Target, a WXG100 family type VII secretion target from Ruminococcus: MSEHTIRAQTEHPEEAILAFSKELGEYVDTMSRLFLQLKQEHANMHDFWRGEQYDRFSAFLDATVADAVKQLKLLHAMEGDLARKAKLLREAQRQ

Starting binder, a nanobody (VHH): QVQLQESGGGLVQAGGSLRLSCAASGNTSGIRTMGWYRQAPGKEREFVAGIFRSDTRYADSVKGRFTISRDNAKNTVYLQMNSLKPEDTAVYYCAAGELAFIFDYWGQGTQVTVSS

Predicted starting complex, target first:
């Protein structure tokens, strides 16, 4: 009885998928802007910070941002896939 | 695969205006941002303007003279260039990307020449 009652409330999967897709897109947008800001602030430091430590940090930051961009593109693709899945589920429910 | 096609380049006198257009085609569903870069002879390619939703950004050298706009329904970006100077002479490249203000796709470029 309690197991059945708990499970009976899962009824709008396409709405939940769309909500998650929207949150994921907002996350991707926010993270992209923050990495660009980090790169810009680092570049601005070159006016008064030079030498081997700066160069090593630049190489590390470039690699870190490149990896982050790669992951953010995968999340962006997932956002699109989720939106398409929600559309298909909605169409199936109209049949 | 995304293809970008620029149009609207040409020769114009200093103080004049020109409007560039760029249409995106192919698999455009993932494009979040579009923009413009330029490259003058002997110089590195430089950012000119970019647009993501209502957020627009400009290089300092073009602020107040250039305006970027976008027609999302047509996947087309525009660059209105006013008060043109000889220093604006360059090949202008359309750019597009899957993340805000990060550009992955490039057009072939259109020449803009500003004569004095």
């Amino acid at each position: 009885m309690s197991e059945h009652t708990i499970r009976a409330q899962t009824e709008h999967p396409e709405e939940a998928i769309l909500a998650f897709s929207k949150e994921l897109g907002e996350y991707v947008d926010t993270m992209s802007r923050l990495f660009l800001q980090l790169k810009q602030e680092h570049a601005n430091m070159h006016d008064f910070w030079r030498g081997e430590q700066y160069d090593r940090f630049s190489a590390f930051l470039d690699a870190t941002v490149a990896d982050a961009v790669k992951q953010l593109k995968l999340l962006h693709a997932m956002e699109g896939d989720l939106a398409r899945k929600a559309k298909l589920l909605r169409e199936a429910q109209r049949q | 695969q995304v293809q970008l096609q620029e149009s609207g380049g040409g020769l114009v006198q200093a103080g004049g205006s020109l409007r560039l257009s760029c249409a995106a085609s192919g698999n455009t569903s993932g494009i979040r941002t579009m923009g413009w870069y330029r490259q003058a002879p002997g110089k590195e390619r430089e950012f000119v303007a970019g647009i993501f939703r209502s957020d627009t950004r400009y290089a300092d050298s073009v602020k107040g003279r250039f305006t970027i706009s976008r027609d999302n329904a047509k996947n087309t970006v525009y660059l209105q260039m006013n008060s043109l100077k000889p220093e604006d002479t360059a090949v202008y490249y359309c750019a597009a990307g899957e993340l805000a203000f990060i550009f992955d796709y490039w057009g072939q470029g259109t020449q803009v020449t500003v004569s004095s």

The site was a helical surface on which target Leu36, Val69 and Leu72 offered hydrophobic contact and Asp29, Arg33, Lys73 and His76 offered polar partners. In the starting design, CDR1 of the binder lay against target Asp29, His76 and Glu79, CDR2 faced Asp29 and Arg33, and CDR3 covered the hydrophobic residues, Lys73 and His76. Residues are numbered sequentially along each chain, without an antibody numbering scheme. All structures and changes in binding described here were computed rather than measured. Each mutant was made from, and compared with, the best design at that point, called the reference.

## Mutant 1: R53Y/F101E

R53Y/F101E gave a predicted loss of affinity. Binder Arg53 in CDR2 had formed a salt bridge with target Asp29, and Phe101 in CDR3 had grazed target Leu36. The mutant could not be placed reliably on the target. Removing a positive charge and adding a negative one may have suited this surface poorly, but the two effects were not separated.

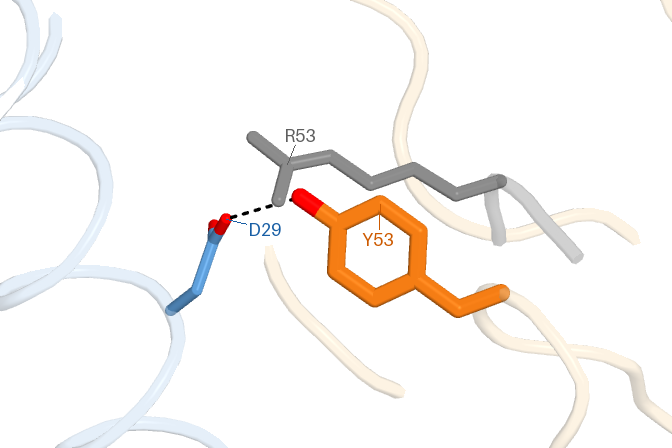
R53Y beside target Asp29, with the old side chain in gray, the new one in orange and the target residue in blue. In every panel, a dashed line is a polar contact in that particular model; a bond that most other predictions lack is treated as absent in the text.

## Mutant 2: L99S

L99S increased predicted affinity and became the reference. In CDR3, Leu99 had rested against target Val69, Leu72 and Lys73, whereas serine only brushed Val28, Asp29, Ser32 and His76. Binder Gly30 and Arg32 lost their hydrogen bonds to target His76, while framework Phe47 gained contact with target Leu36 and Gln40, and binder Arg57 with Leu36. The smaller side chain probably let the nanobody settle differently on the helices.

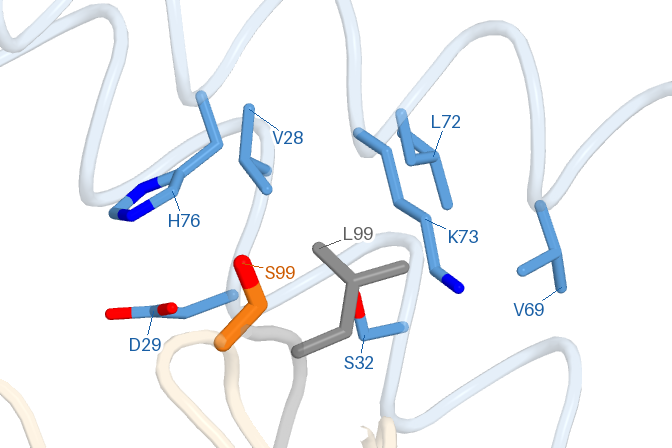
L99S among target Val28, Asp29, Ser32, Val69, Leu72, Lys73 and His76.

## Mutant 3: E98S

The E98S mutant was predicted to bind far more weakly. Glu98 in CDR3 had lain against target His76 and hydrogen-bonded to it. No dependable model of the complex emerged with serine, which is uncharged and presumably too short to maintain that interaction.

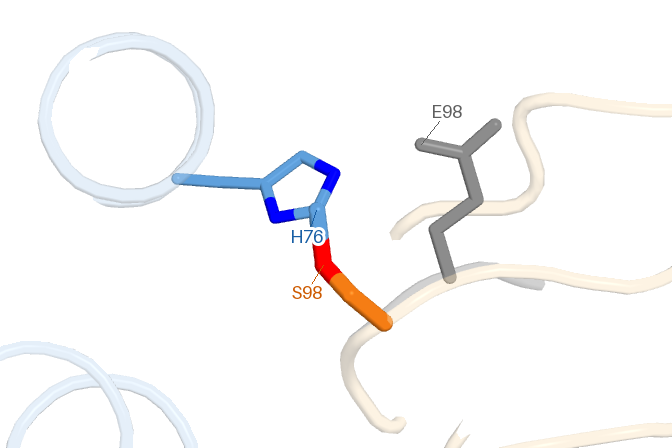
E98S next to target His76.

## Mutant 4: R57H

R57H left predicted affinity essentially unchanged and was not kept. Arg57 in CDR2 had touched target Arg33 and Leu36, bringing two positive charges close together. Histidine relieved that pairing and still met Leu36, but gave up the packing against Arg33, so the effects may have cancelled. Binder Glu98 also gained a backbone hydrogen bond to target His76.

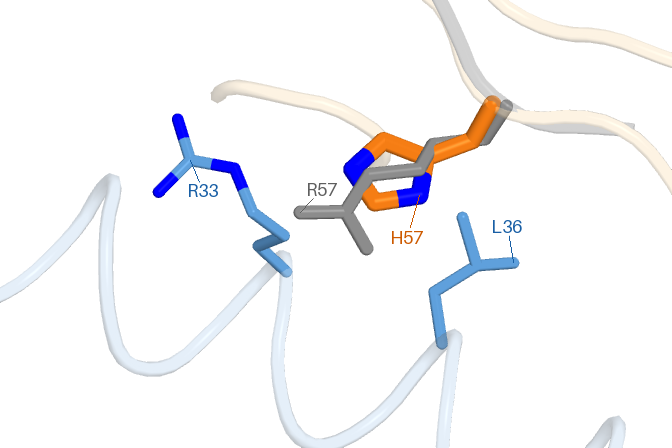
R57H with target Arg33 and Leu36.

## Mutant 5: F52L/F101M

F52L/F101M produced a large predicted loss. In the reference, binder Phe52 had lain against target Asp29 and Arg33, and binder Phe101 against Arg33 and Leu36. The mutant's position on the target was uncertain. Flat aromatic rings may cover the long Arg33 side chain better than aliphatic groups do, although either mutation could have caused the loss.

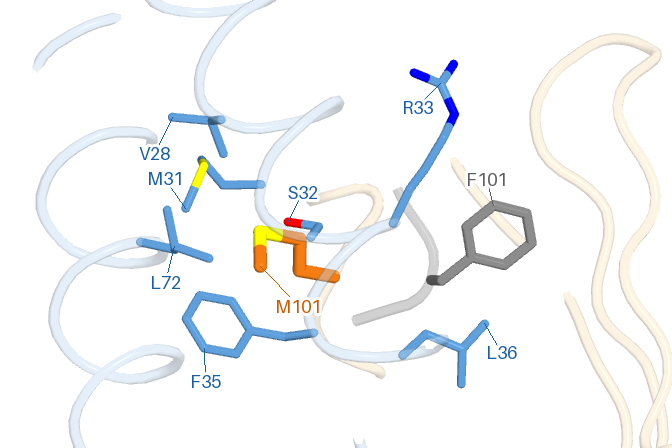
F101M, laid onto the reference pose, among target residues including Ser32, Arg33, Phe35 and Leu36.

## Mutant 6: R32Y

Predicted affinity decreased with R32Y. Arg32 in CDR1 had made a salt bridge with target Asp29, which a neutral tyrosine cannot form. The missing charge was a plausible cause, but the mutant's modelled orientation was too uncertain for new contacts to be assigned.

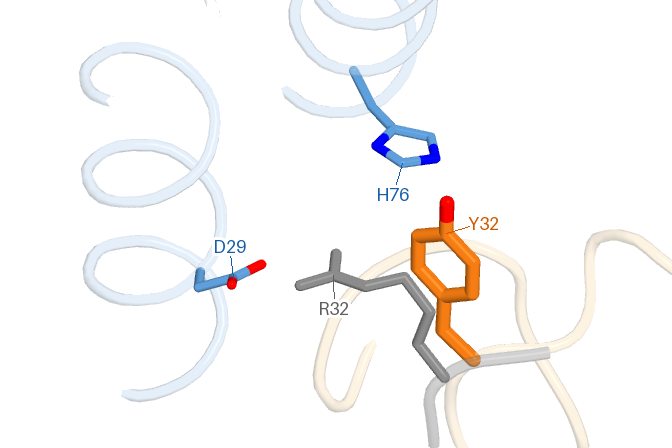
R32Y near target Asp29 and His76.

## Mutant 7: D55W

D55W caused a steep decrease in predicted affinity. Asp55 in CDR2 had been paired with target Arg33 in a salt bridge, and no reliable binding mode was found for the mutant. Tryptophan both removed the complementary charge and added considerable bulk, and either could have disrupted the fit.

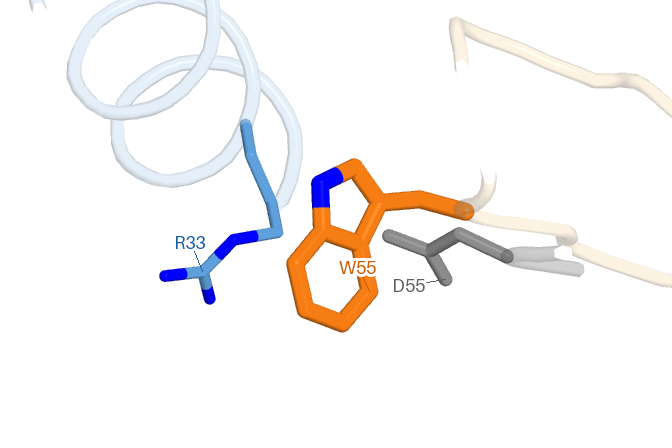
D55W facing target Arg33.

## Mutant 8: D55Y/E98L

With D55Y/E98L, the nanobody was predicted to bind much more weakly. The mutations removed the acidic partners of target Arg33 and His76, respectively, and the complex could not be modelled with confidence. The result agreed with the single mutants at both positions, and suggested that hydrophobic side chains did not make up for the polar contacts.

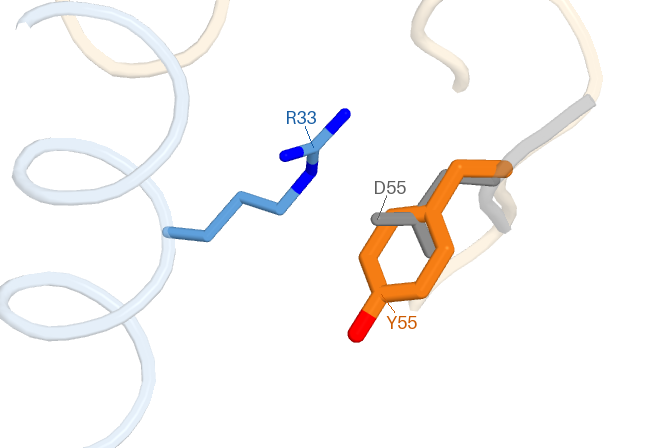
D55Y, superimposed on the reference pose, beside target Arg33.

## Mutant 9: R57V

R57V yielded a predicted gain and joined L99S in the reference. Like the arginine it replaced, binder Val57 packed against both target Arg33 and Leu36, but it placed no positive charge beside Arg33. Histidine had also relieved the repulsion, without a net benefit, so the advantage of valine probably lay in doing so while preserving both contacts.

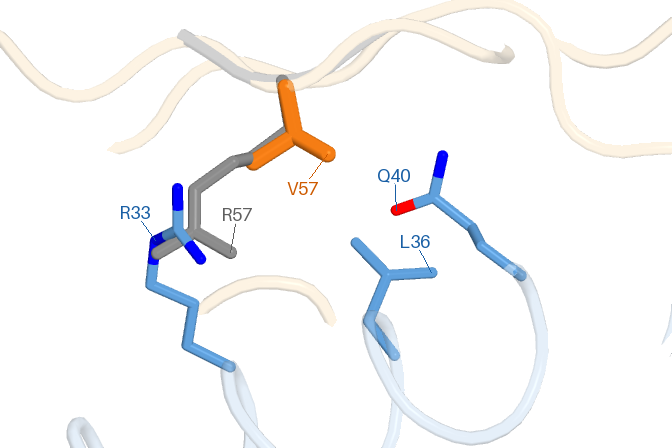
R57V with target Arg33, Leu36 and Gln40.

## Mutant 10: E98S/I102H

E98S/I102H led to a large predicted loss. In the reference, Ile102 of CDR3 had nestled against target Ser32, Val69, Leu72 and Lys73, while binder Glu98 had made only marginal contact with His76. The mutant had no well-defined placement. Histidine is likely a poor match for that largely nonpolar patch, but E98S alone had been very costly earlier, so the contribution of I102H remained unknown.

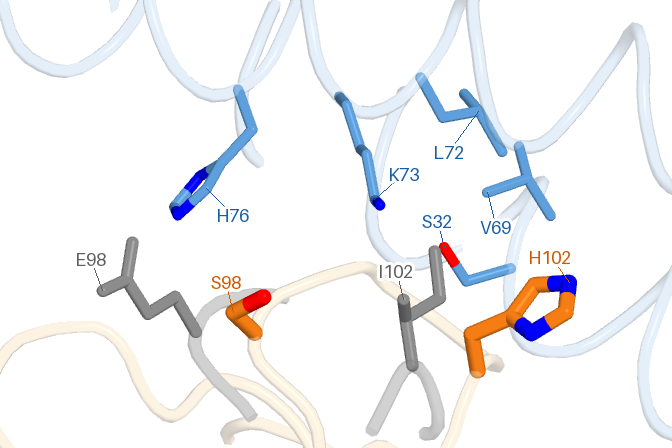
E98S/I102H with target Ser32, Val69, Leu72, Lys73 and His76.

## Mutant 11: E98Q/I102N

E98Q/I102N sharply decreased predicted affinity, and no trustworthy complex was obtained. Glutamine kept the length of binder Glu98 but removed its charge near target His76, while asparagine substituted a polar amide for the hydrocarbon that had met target Val69 and Leu72. Lost charge, lost hydrophobic packing or both may have been responsible.

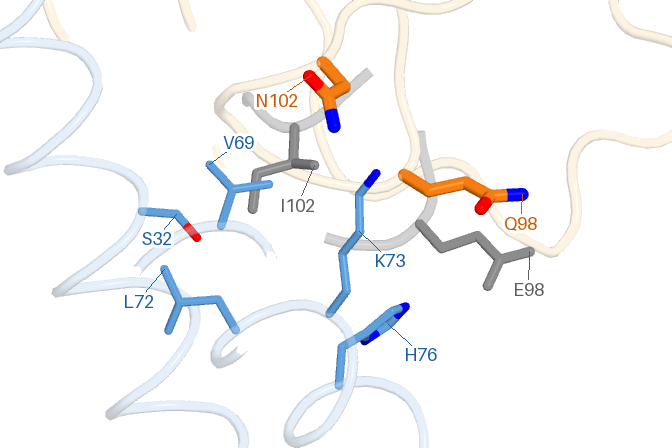
E98Q/I102N with target Ser32, Val69, Leu72, Lys73 and His76.

## Mutant 12: S99F

The S99F mutant was predicted to bind more weakly. Binder Ser99 had only skimmed target Val28, Ser32 and His76, whereas phenylalanine leaned on Lys73 and His76. However, binder Ile102 lost its contacts with target Leu72 and Lys73. Together with the result for L99S, this suggested that a bulky hydrophobic residue at position 99 made its own contacts at the expense of packing elsewhere.

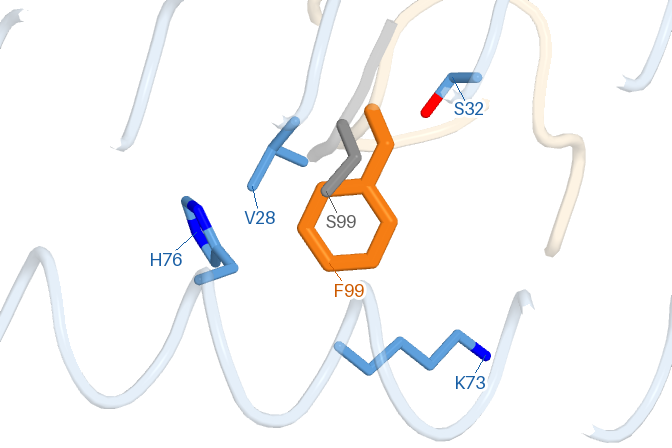
S99F among target Val28, Ser32, Lys73 and His76.

## Mutant 13: R32S

R32S resulted in a predicted loss. The salt bridge from binder Arg32 to target Asp29 disappeared, and serine found no lasting contact in its place. A second bridge, from binder Arg53 to target Glu26, was also lost. Since a small neutral residue and a large one had both been unfavorable here, charge and reach seemed more important than bulk.

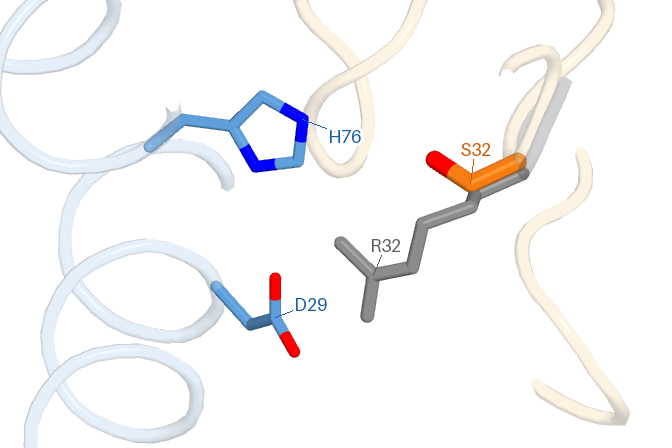
R32S near target Asp29 and His76.

## Mutant 14: S99N/F101Y

The S99N/F101Y mutant was predicted to bind more tightly and became the reference, retaining R57V. In place of the glancing contacts of serine, binder Asn99 hydrogen-bonded to the backbone of target Leu72 and packed against Lys73 and His76. Binder Tyr101 covered target Arg33 and Leu36 as phenylalanine had, and Ile102 lost contact with target Lys73 but kept Leu72. The new hydrogen bond from a compact amide was a plausible source of the gain, but neither mutation was tested alone.

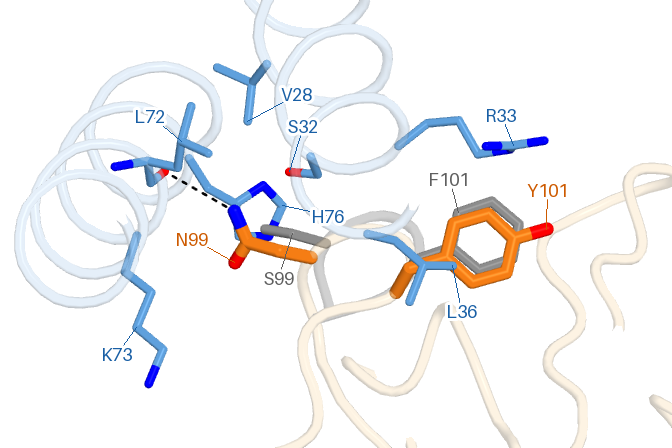
S99N/F101Y with target residues including Arg33, Leu36, Leu72, Lys73 and His76.

## Mutant 15: F52R/Y101L

Predicted affinity decreased greatly with F52R/Y101L. Binder Phe52 had rested on target Asp29, and Tyr101 on target Arg33 and Leu36; the mutant could not be positioned with any certainty. Although arginine might pair with Asp29, it would also add positive charge near Arg33. As in mutant 5, both aromatic rings were removed together, so their separate importance was unresolved.

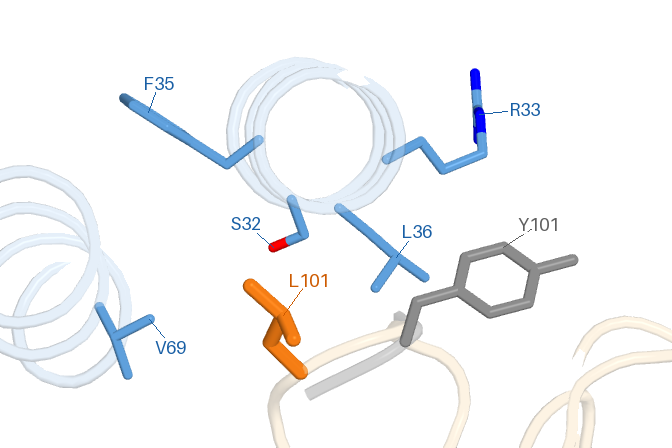
Y101L among target Ser32, Arg33, Phe35, Leu36 and Val69.

## Mutant 16: R32Q

R32Q decreased predicted affinity. Binder Arg32 had bridged to target Asp29 and lain against His76, whereas glutamine made no persistent contact. Binder Val57 also lost target Arg33, and Asn99 lost both its hydrogen bond to target Leu72 and its contact with Lys73. A long, polar but neutral side chain was apparently insufficient, and the arginine may have helped to hold the other loops against the target.

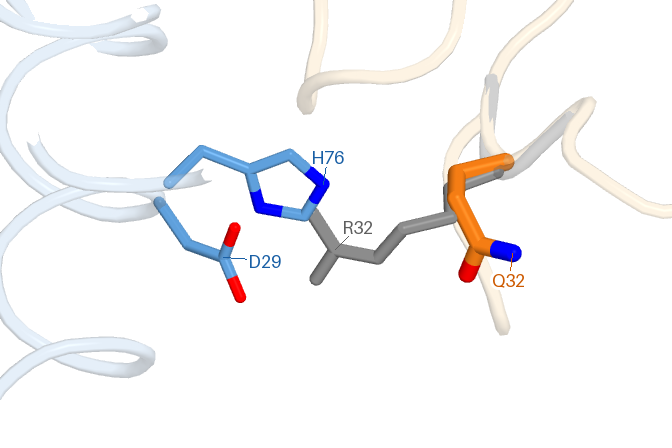
R32Q beside target Asp29 and His76.

## Mutant 17: R32K/D104T

R32K/D104T brought a large predicted loss. Binder Lys32 preserved the salt bridge with target Asp29 but not the packing against His76. In CDR3, the salt bridge from Asp104 to target Lys73 gave way to a faint threonine contact, and binder Asn99 again lost its hold on Leu72 and Lys73. The broken bridge may have contributed, but the double mutant did not establish whether lysine alone could replace arginine.

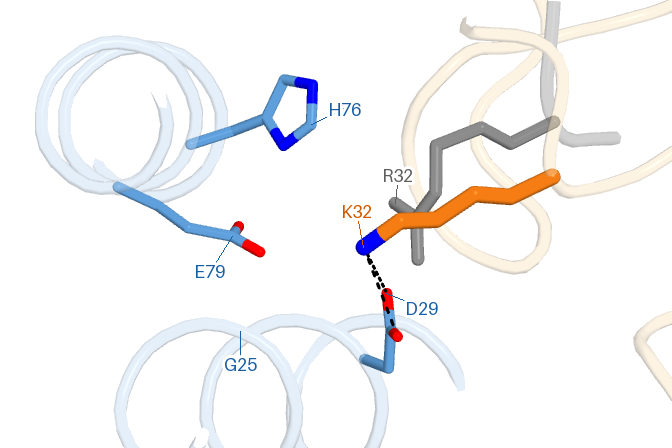
R32K with target Gly25, Asp29, His76 and Glu79.

## Mutant 18: Y101L/I102M

The Y101L/I102M mutant was predicted to bind far more weakly. Binder Tyr101 had covered target Arg33 and Leu36, and Ile102 had met target Ser32, Val69 and Leu72. Both replacements were hydrophobic, yet no convincing bound arrangement was found, suggesting that side-chain shape mattered at one or both positions.

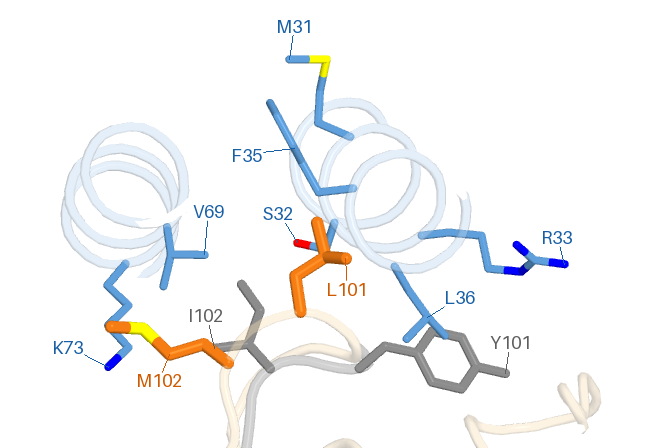
Y101L/I102M, overlaid on the reference pose, with target residues including Ser32, Arg33, Leu36 and Val69.

## Final design and preferences of the site

The best design was mutant 14, which differed from the start by R57V/L99N/F101Y. It was predicted to bind far more tightly than the starting nanobody, and its interface was modelled with moderate confidence.

Final sequence: QVQLQESGGGLVQAGGSLRLSCAASGNTSGIRTMGWYRQAPGKEREFVAGIFRSDTVYADSVKGRFTISRDNAKNTVYLQMNSLKPEDTAVYYCAAGENAYIFDYWGQGTQVTVSS

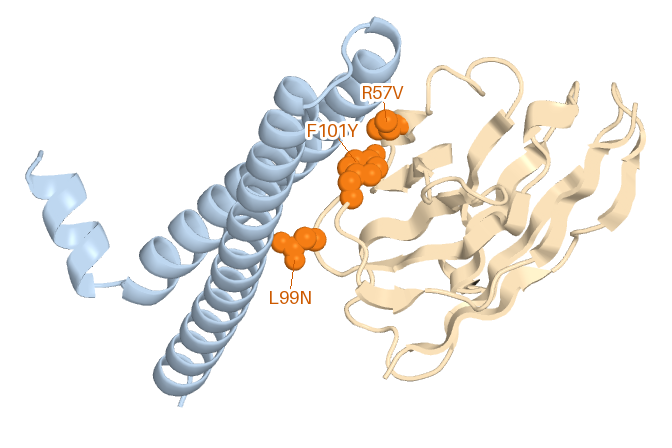
The whole final complex, with the target in pale blue, the binder in pale orange and the side chains changed by R57V/L99N/F101Y as orange spheres.

The predictions favored complementary charges around a hydrophobic patch. Binder Arg32 and Arg53 paired with target Asp29, Asp55 with target Arg33, and Asp104 with target Lys73. Single mutants supported keeping binder Arg32, Asp55 and Glu98, although the last was not among the main contacts of the final model. Arg53 and Asp104 were changed only in double mutants, so the evidence for them was less direct.

For packing, the favored binder had aromatic rings at positions 52 and 101, over target Asp29, Arg33 and Leu36, and isoleucine at 102, against target Ser32, Val69 and Leu72. These preferences also rested on double mutants. Position 57 was best served by a compact, uncharged valine touching both Arg33 and Leu36, and position 99 by a small polar residue, either serine or, alongside Tyr101, asparagine. Binder Phe47, Tyr58 and Asp60 extended the interface to target Gln40 and Asn44 but were never varied.

The predictions argued against removing salt-bridge partners, placing arginine at binder position 57 beside target Arg33, putting a bulky hydrophobic residue at 99, or replacing both aromatic rings at once.